Designing a Minibinder Against a DUF2203 Domain-Containing Protein

The target was a DUF2203 domain-containing protein from a Halobacteriovoraceae bacterium.

Target sequence: MELNVHNIYHLNHEKKFTEDEAYELVNLLHAITPKTRNKINSLNTQLENHKFDNTRSEEIQNELNTLIHKWSEKVRRLGGIPLALYKVRIPAEQGYYIWEFPKADIEFFS

Starting binder sequence: SSLSRRAELALEYIREMAEDVIEEYDNKELVREFAEALKKIAEKVKRDGGMSVKEVMKLVKEAVRRLEKIYRRR

Here is the predicted structure of the unmutated complex.
């Protein structure tokens, strides 16, 4: 039987963004991040309200971790690199951009 | 394989909105109508590779507003 030949993956070389494309990504991140922020803020309030209830606190913390992971995976799908919650590195040809929610602008570093 | 980066980002936004609609609305007919509207917008993005994310967001917002008005109870 032949060796499996389907360890083929298209290396999605770190996709490089032009400045205009980076701002388009930031516009998208501004559209999707507030929903995550609102859910996280609500859960943090619930966590404080249940801080002496170990079962509830653990459940809430698990939900928080799931939301953070889900947001990070959305960032990766869009071509960004999540450095932290609400902080994204955007690859560029000669460096990278840094974006932090809720800023409208980005900073370039090389 | 020939989609611009701008079109790719716009299509990903549409995907995100489809997930949000499924999460936020219980009315199955409304969800189905949203899916059809989003599909039509995605087809437009594929034809018009120059559409910005903001232009697509405007189309989606208009569709959401229209469909909510039709299915909303007062």
């Amino acid at each position: 039987m032949e060796l499996n030949v389907h360890n083929i993956y298209h290396l999605n070389h770190e996709k490089k963004f032009t400045e205009d494309e980076a701002y388009e990504l930031v516009n998208l991140l501004h559209a999707i991040t507030p929903k995550t922020r609102n859910k996280i803020n609500s859960l943090n309030t619930q966590l404080e309200n249940h801080k002496f209830d170990n079962t509830r606190s653990e459940e809430i913390q698990n939900e928080l971790n799931t939301l953070i992971h889900k947001w990070s995976e959305k960032v990766r799908r869009l071509g960004g690199i999540p450095l932290a919650l609400y902080k994204v590195r955007i690859p560029a040809e000669q460096g990278y951009y840094i974006w932090e929610f809720p800023k409208a602008d980005i900073e370039f570093f090389s | 394989s020939s989609l611009s980066r701008r079109a790719e980002l716009a299509l990903e936004y549409i995907r995100e909105m489809a997930e949000d609609v499924i999460e936020e609305y219980d009315n199955k007919e409304l969800v189905r109508e949203f899916a059809e509207a989003l599909k039509k917008i995605a087809e437009k993005v594929k034809r018009d590779g120059g559409m910005s994310v903001k232009e697509v967001m405007k189309l989606v917002k208009e569709a959401v507003r229209r469909l909510e008005k039709i299915y909303r109870r007062r």

All structures and effects described here are a model's predictions, plausible but never checked by measurement.

The first trial made the mutations D20Y and V53H in the starting binder, which served as the reference, the best design so far. D20, in the binder's first helix, had formed a salt bridge with target K35, and V53, in its third helix, had packed against target E24 and L28. The pair was predicted to impair binding severely. The model could not place the variant reliably, perhaps because of the lost charge pair or the added bulk.

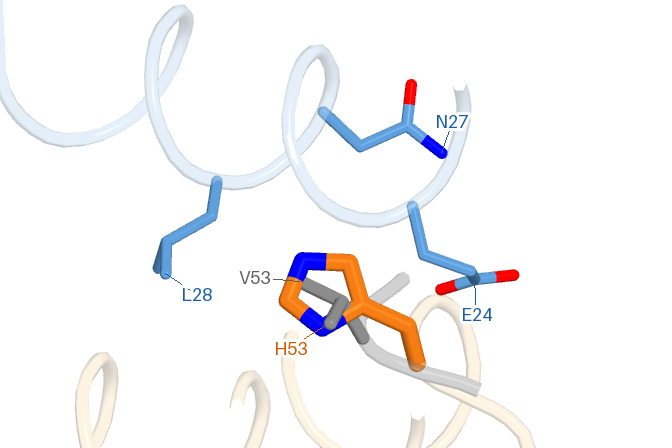
V53H overlaid on the reference pose near target E24, N27 and L28, with the old side chain gray, the new one orange and target residues blue. Here and below, any dashes link polar atoms that lie close in one sampled model; the text follows the consensus of the predictions, so the two can differ.

Trial 2 combined R5A, E8Q and E24L, removing first-helix salt bridges to target E21, K15 and K35, respectively. R5 had also lain against target F17. A steep loss of binding was predicted, with no dependable binding position. Shedding so much charge pairing and packing together may have been too costly.

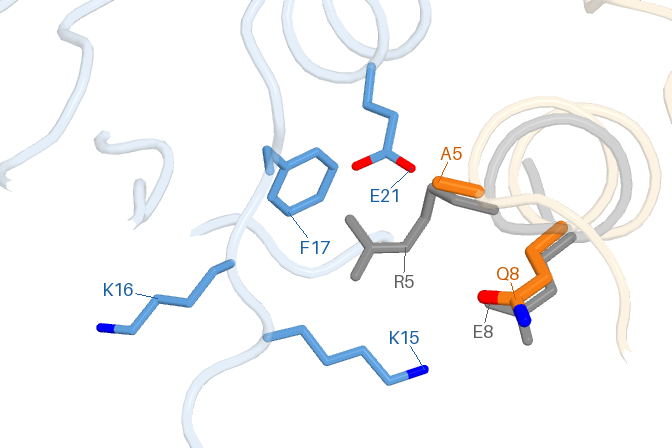
R5A and E8Q overlaid on the reference pose near target K15, K16, F17 and E21.

Trial 3 introduced R6K and V53T, both facing target E24, with which R6 had formed a salt bridge and V53 a backbone hydrogen bond. These mutations were predicted to boost binding greatly, and the variant became the reference. K6 merely packed against target E24, while T53 kept valine's contacts and added hydrogen bonds to target E24 and N27. Threonine resembles valine in shape but carries a hydroxyl, which probably suited this partly polar site, although neither mutation was tested alone.

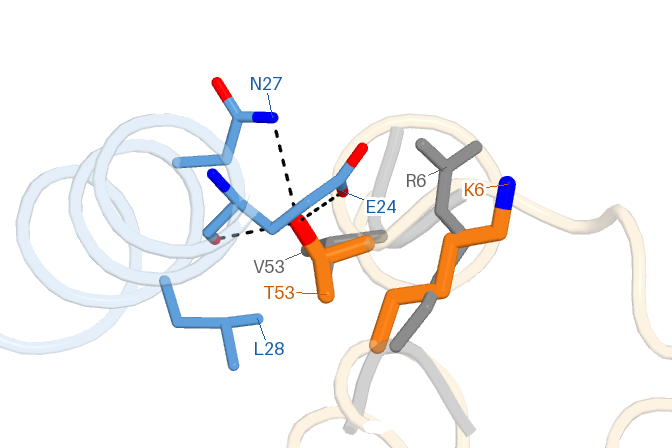
V53T and R6K with target E24, N27 and L28.

Trial 4 made K6Y, K54A and M57R, at residues that had rested on target E24, N27 and A31, respectively. Predicted binding diminished sharply, and no trustworthy complex emerged. A long, charged arginine may have been ill suited to the small, nonpolar target A31, but the cause could not be isolated.

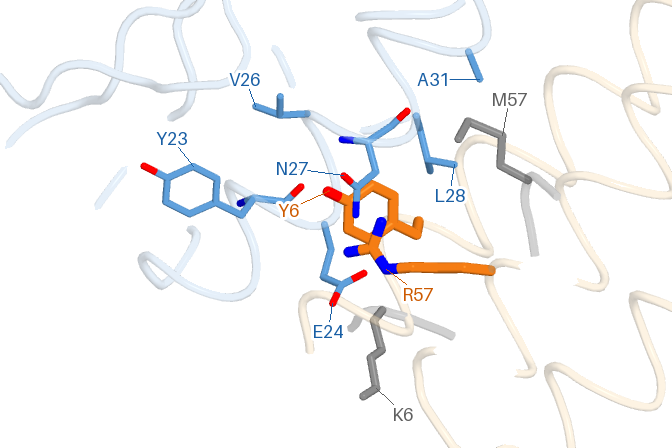
M57R and K6Y overlaid on the reference pose near target Y23, E24, N27, L28 and A31.

Trial 5 brought together R5L, E16I and K54A. R5 had bonded to target E21 and the backbone of target K16, E16 had packed against target K74, and K54 against target N27. The combination was predicted to improve binding and was carried forward. L5 lay against target K15, F17 and E21, I16 reached target K74, R77 and L78, and A54 made only glancing contact. Nonpolar packing plausibly outweighed the lost polar bonds, since even lysine and arginine offer hydrocarbon stems to pack against.

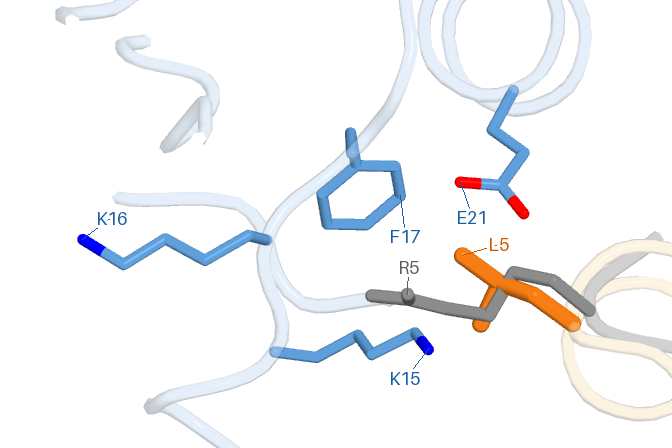
R5L with target K15, K16, F17 and E21.

In trial 6, E24S removed the binder's salt bridge to target K35, and T53H replaced the threonine bonded to target E24 and N27. The model predicted greatly impaired binding. S24 made no lasting contact, and H53 bonded to target E24 but not N27. Binder K6 and L9 also lost packing, suggesting that the larger ring disturbed the surrounding fit.

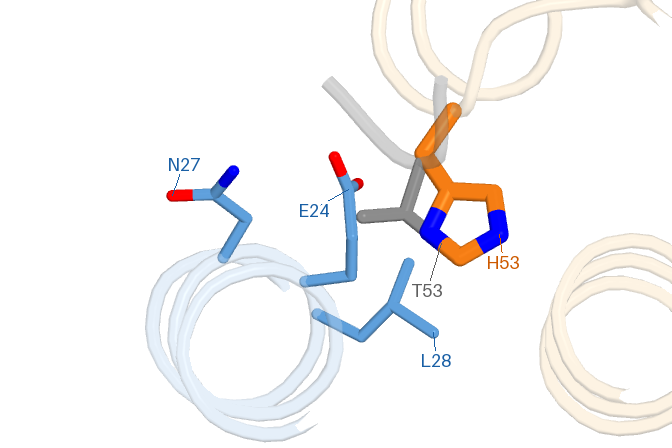
T53H with target E24, N27 and L28.

Trial 7 tested L9F, E12D and T53I. L9 had sat among target F17, E24, L25 and L78, E12 had paired with target R77, and T53 had supplied its hydrogen bonds. Together they were predicted to diminish binding greatly. F9 remained well packed, but the shorter D12 scarcely reached target R77, and I53 made no hydrogen bonds. Binder L5 and K6 lost contacts too, possibly because the bulkier residues held the surfaces apart.

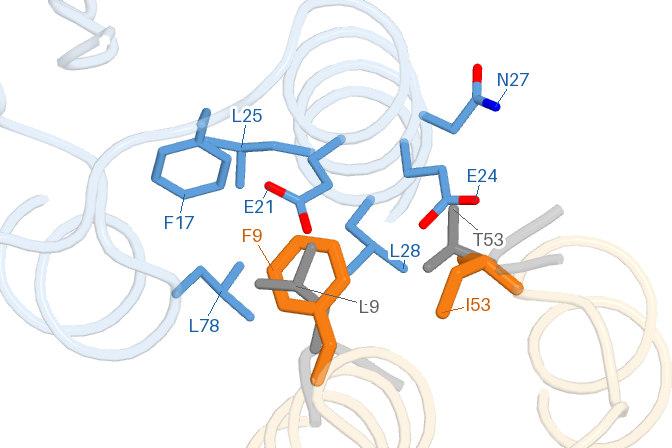
L9F and T53I with target F17, E24, L25, N27, L28 and L78.

Trial 8 applied L9N and T53D to two of the same sites, along with Y13F, where tyrosine had covered target L28, A31 and I32. A large drop in binding was predicted. The binder shifted, and although F13 kept tyrosine's partners, N9 only grazed the target and D53 disengaged. Placing a negative charge beside target E24 was a likely contributor.

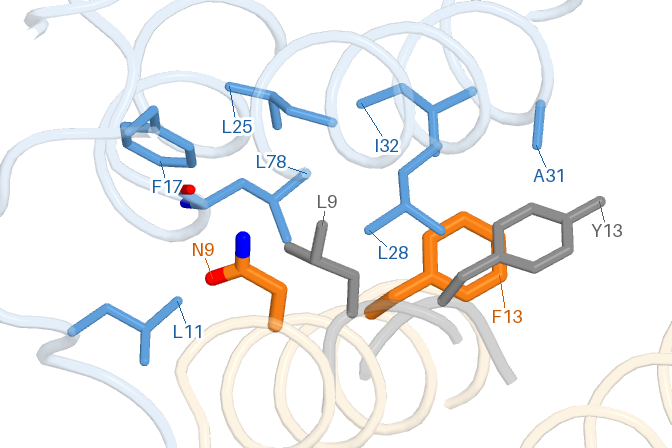
L9N and Y13F with target F17, L25, L28, A31, I32 and L78.

Trial 9 joined Y13K to E19L and E23V, which replaced first-helix glutamates paired with target R77 and K70. These mutations were predicted to impair binding badly, leaving its geometry unresolved. The variant had given up an aromatic ring on a hydrophobic patch as well as acids facing a basic surface, and either loss could have mattered.

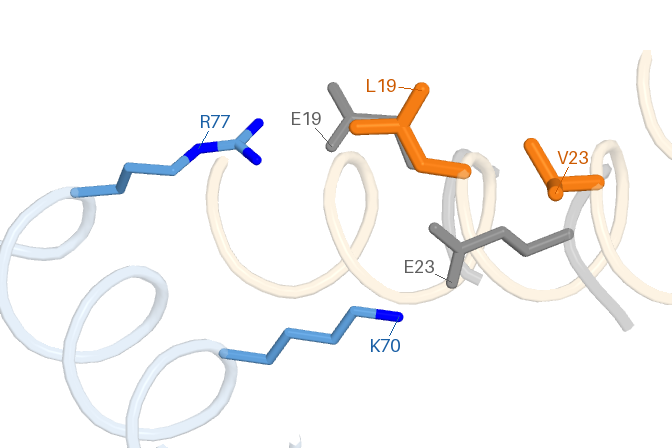
E19L and E23V overlaid on the reference pose near target K70 and R77.

Trial 10 comprised E12D, S52G and M57F. E12 had contacted target R77 and L78, the loop residue S52 had brushed target E24, and M57 had touched target A31. Binding was predicted to diminish greatly. D12 left its partners for a salt bridge with target K15, while G52 and F57 kept the old contacts. The contacts hardly explained so large a loss, though glycine may have loosened the loop.

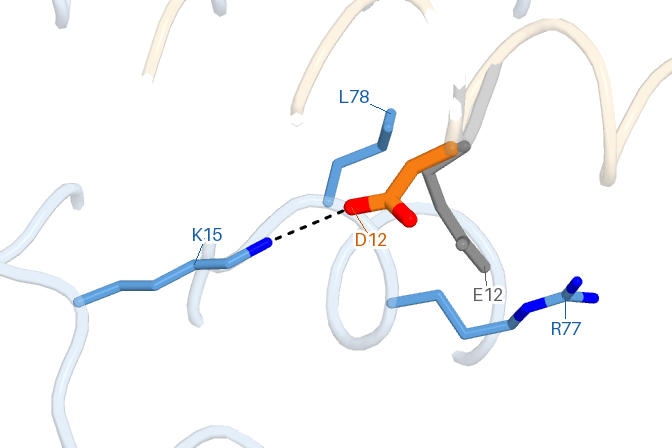
E12D with target K15, R77 and L78.

Trial 11 combined L9F, D20M and M57Y. L9 had occupied the patch around target F17 and L25, D20 now paired with target K74, and M57 lay on target A31. The prediction was for severely impaired binding. F9 lost target E24 and L25, M20 traded its salt bridge for packing, and Y57 moved to target N27 and L28. Binder L5 and T53 also lost contacts, as might follow from crowding by larger side chains.

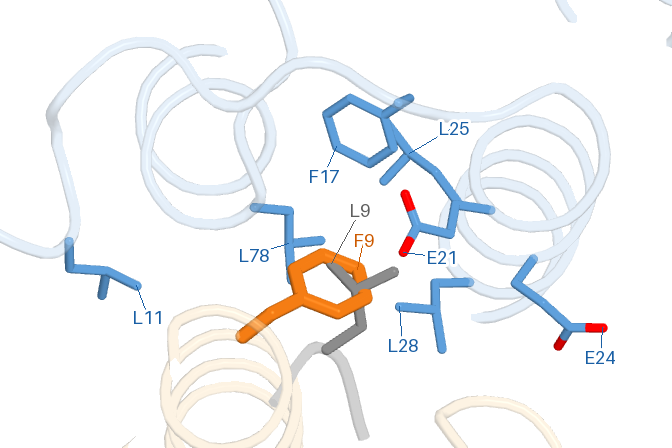
L9F with target F17, E21, E24, L25, L28 and L78.

Trial 12 made L5Q, K6R and Y13E in the first helix, where the old residues had packed on target F17, E24 and L28, respectively, among other neighbors. This set was predicted to diminish binding drastically, and the model found no convincing arrangement. Burying glutamate against the hydrophobic target L28 and I32 was a plausible obstacle.

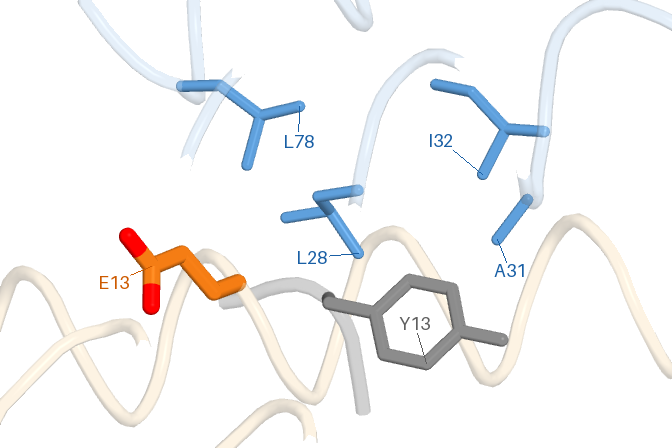
Y13E with target L28, A31, I32 and L78.

Trial 13 introduced R15K, M57V and R74Q. Binder R15 had skimmed target R77, M57 had packed on target A31, and binder R74, at the chain's end, had no stable contact. The mutations were predicted to boost binding, giving a new reference. The contacts were essentially unchanged and did not explain the gain. A compact valine or the reduced positive charge may have helped.

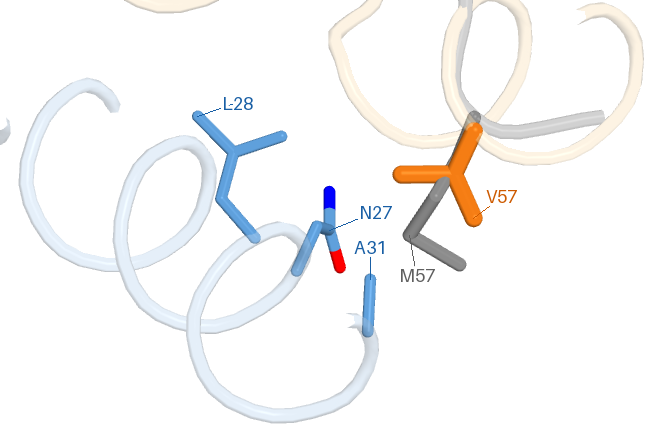
M57V with target N27, L28 and A31.

Trial 14 tested L5P, E12M and D20E. L5 had touched target K15, F17 and E21, while E12 and D20 had formed salt bridges with target R77 and K74. Predicted binding was about the same, so the reference stayed. P5 touched only target E21, M12 still packed on target R77 and L78, and E20 preserved its salt bridge. The charge at position 12 thus appeared dispensable.

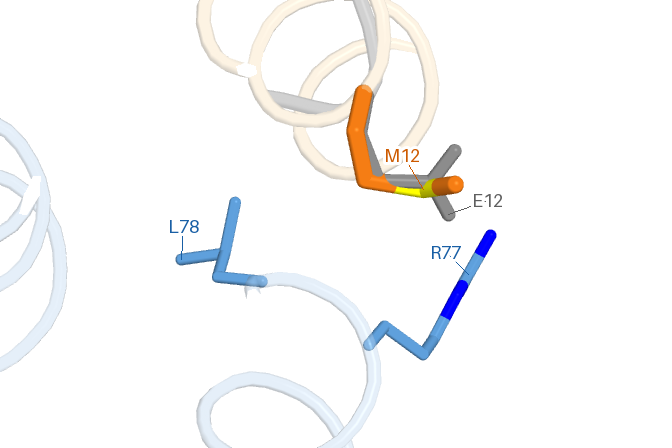
E12M with target R77 and L78.

Trial 15 made E12S and I16L, both at residues facing target R77 and L78, and E24K, which reversed the charge facing target K35. Little change in binding was predicted, and the variant was not kept. L16 preserved isoleucine's packing, S12 made slight contact and K24 had no steady partner. The lost salt bridges were either minor or offset by a new one between binder E8 and target K15.

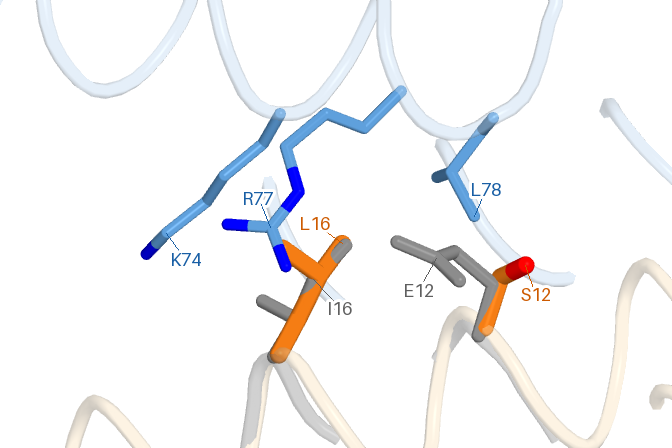
I16L and E12S with target K74, R77 and L78.

Trial 16 combined E8V, Y13A and I16F. E8 had only grazed target K15, whereas Y13 and I16 had packed against the helices bearing target L28 and L78. The result was predicted to impair binding greatly, with no reliable placement of the binder. Alanine probably left a gap where the ring had been, and F16 may have been too large.

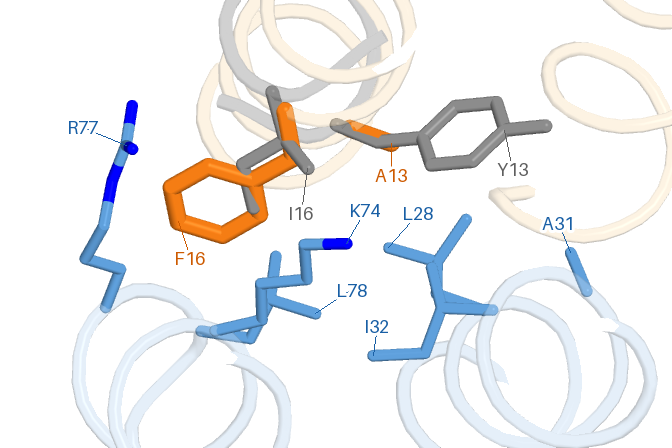
I16F and Y13A overlaid on the reference pose near target L28, A31, I32, K74, R77 and L78.

Trial 17 paired L9S, in the patch around target F17 and L25, with E23D, which shortened the acid paired with target K70. Binding was predicted to hold roughly steady, and the reference was retained. D23 lost its contact, and S9 exchanged packing for a hydrogen bond to the backbone of target L78. That bond may have compensated for the missing leucine.

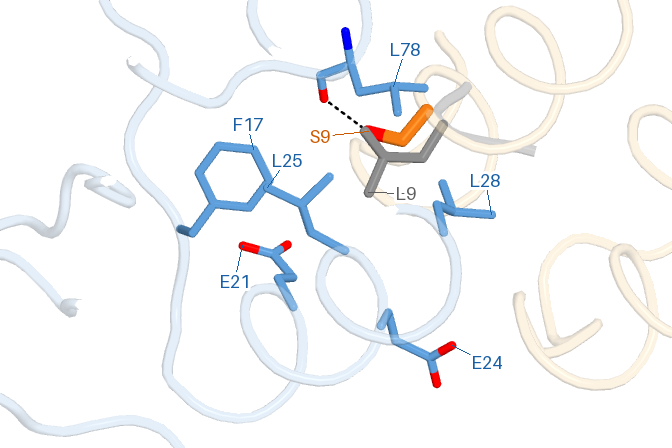
L9S with target F17, E21, E24, L25, L28 and L78.

Trial 18 restored starting residues through L5R, I16E and T53V, at the sites beside target F17, L78 and N27, respectively. The reversions were predicted to diminish binding greatly. R5 regained its polar bonds, but E16 lost packing on target L78 and paired with target R77, which binder E19 no longer did. V53 lacked threonine's extra hydrogen bonds. This supported the value of the three reference residues as a group.

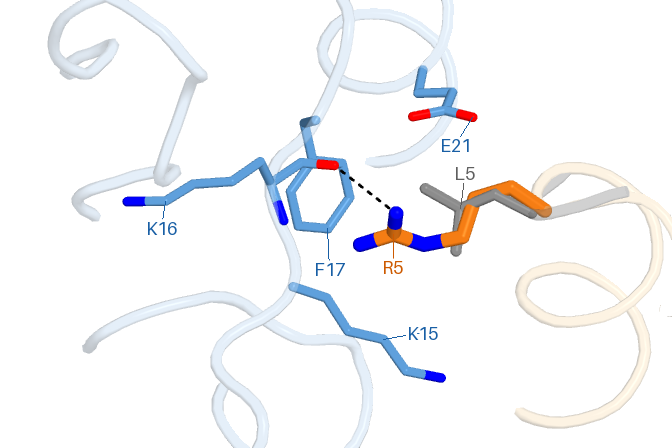
L5R with target K15, K16, F17 and E21.

Trial 19 made L5K and E8N, where leucine had packed on target K15, F17 and E21 and glutamate had lightly touched target K15. Predicted binding was essentially unaltered, and neither mutation was adopted. K5 packed on target E21 and bonded to the backbone of target K16, while N8 had no persistent contact. Position 5 therefore seemed tolerant, hinting that positions 16 and 53 mattered more in the preceding trial.

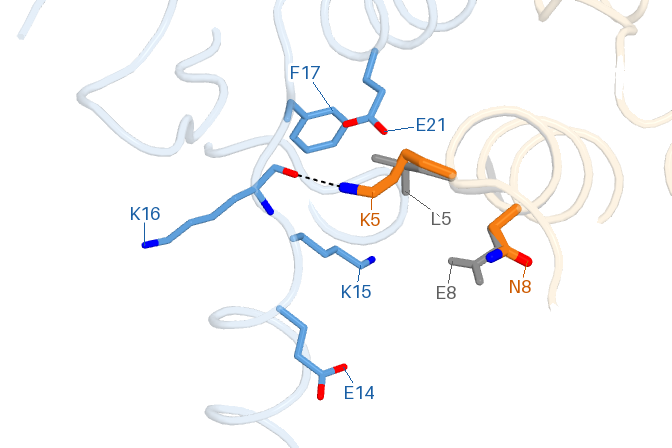
L5K and E8N with target E14, K15, K16, F17 and E21.

The best design came from trial 13 and carried R5L, R6K, R15K, E16I, V53T, K54A, M57V and R74Q. Its interface was modelled with confidence, and its mutations were predicted to improve binding greatly over the start.

Final binder sequence: SSLSLKAELALEYIKIMAEDVIEEYDNKELVREFAEALKKIAEKVKRDGGMSTAEVVKLVKEAVRRLEKIYRRQ

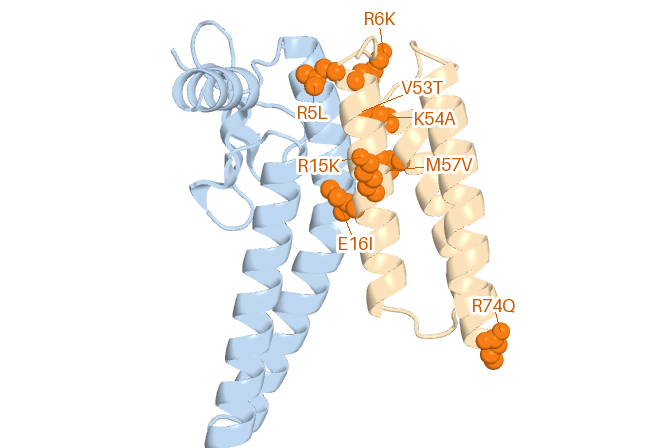
The final complex, with the target pale blue, the binder pale orange and side chains that differ from the start as orange spheres.

The predictions favored a binder with threonine at position 53, bonding to target E24 and N27, and tyrosine at 13, covering target L28, A31 and I32. Every variant that replaced either fared far worse, though always alongside other mutations. They also favored isoleucine or leucine at 16 against target K74, R77 and L78, a compact valine at 57 against target A31, and leucine at 9 near target F17 and L25, where serine was tolerated. Acidic binder residues at 19 and 20 complemented target R77 and K74, whereas the salt bridges from 12, 23 and 24 appeared expendable and position 5 accepted varied side chains. The choices to avoid, judging from these combined mutations, were aromatic rings at 9, 16 and 57, larger or acidic residues at 53, small or charged residues at 13, aspartate at 12, and loss of the acid at 20.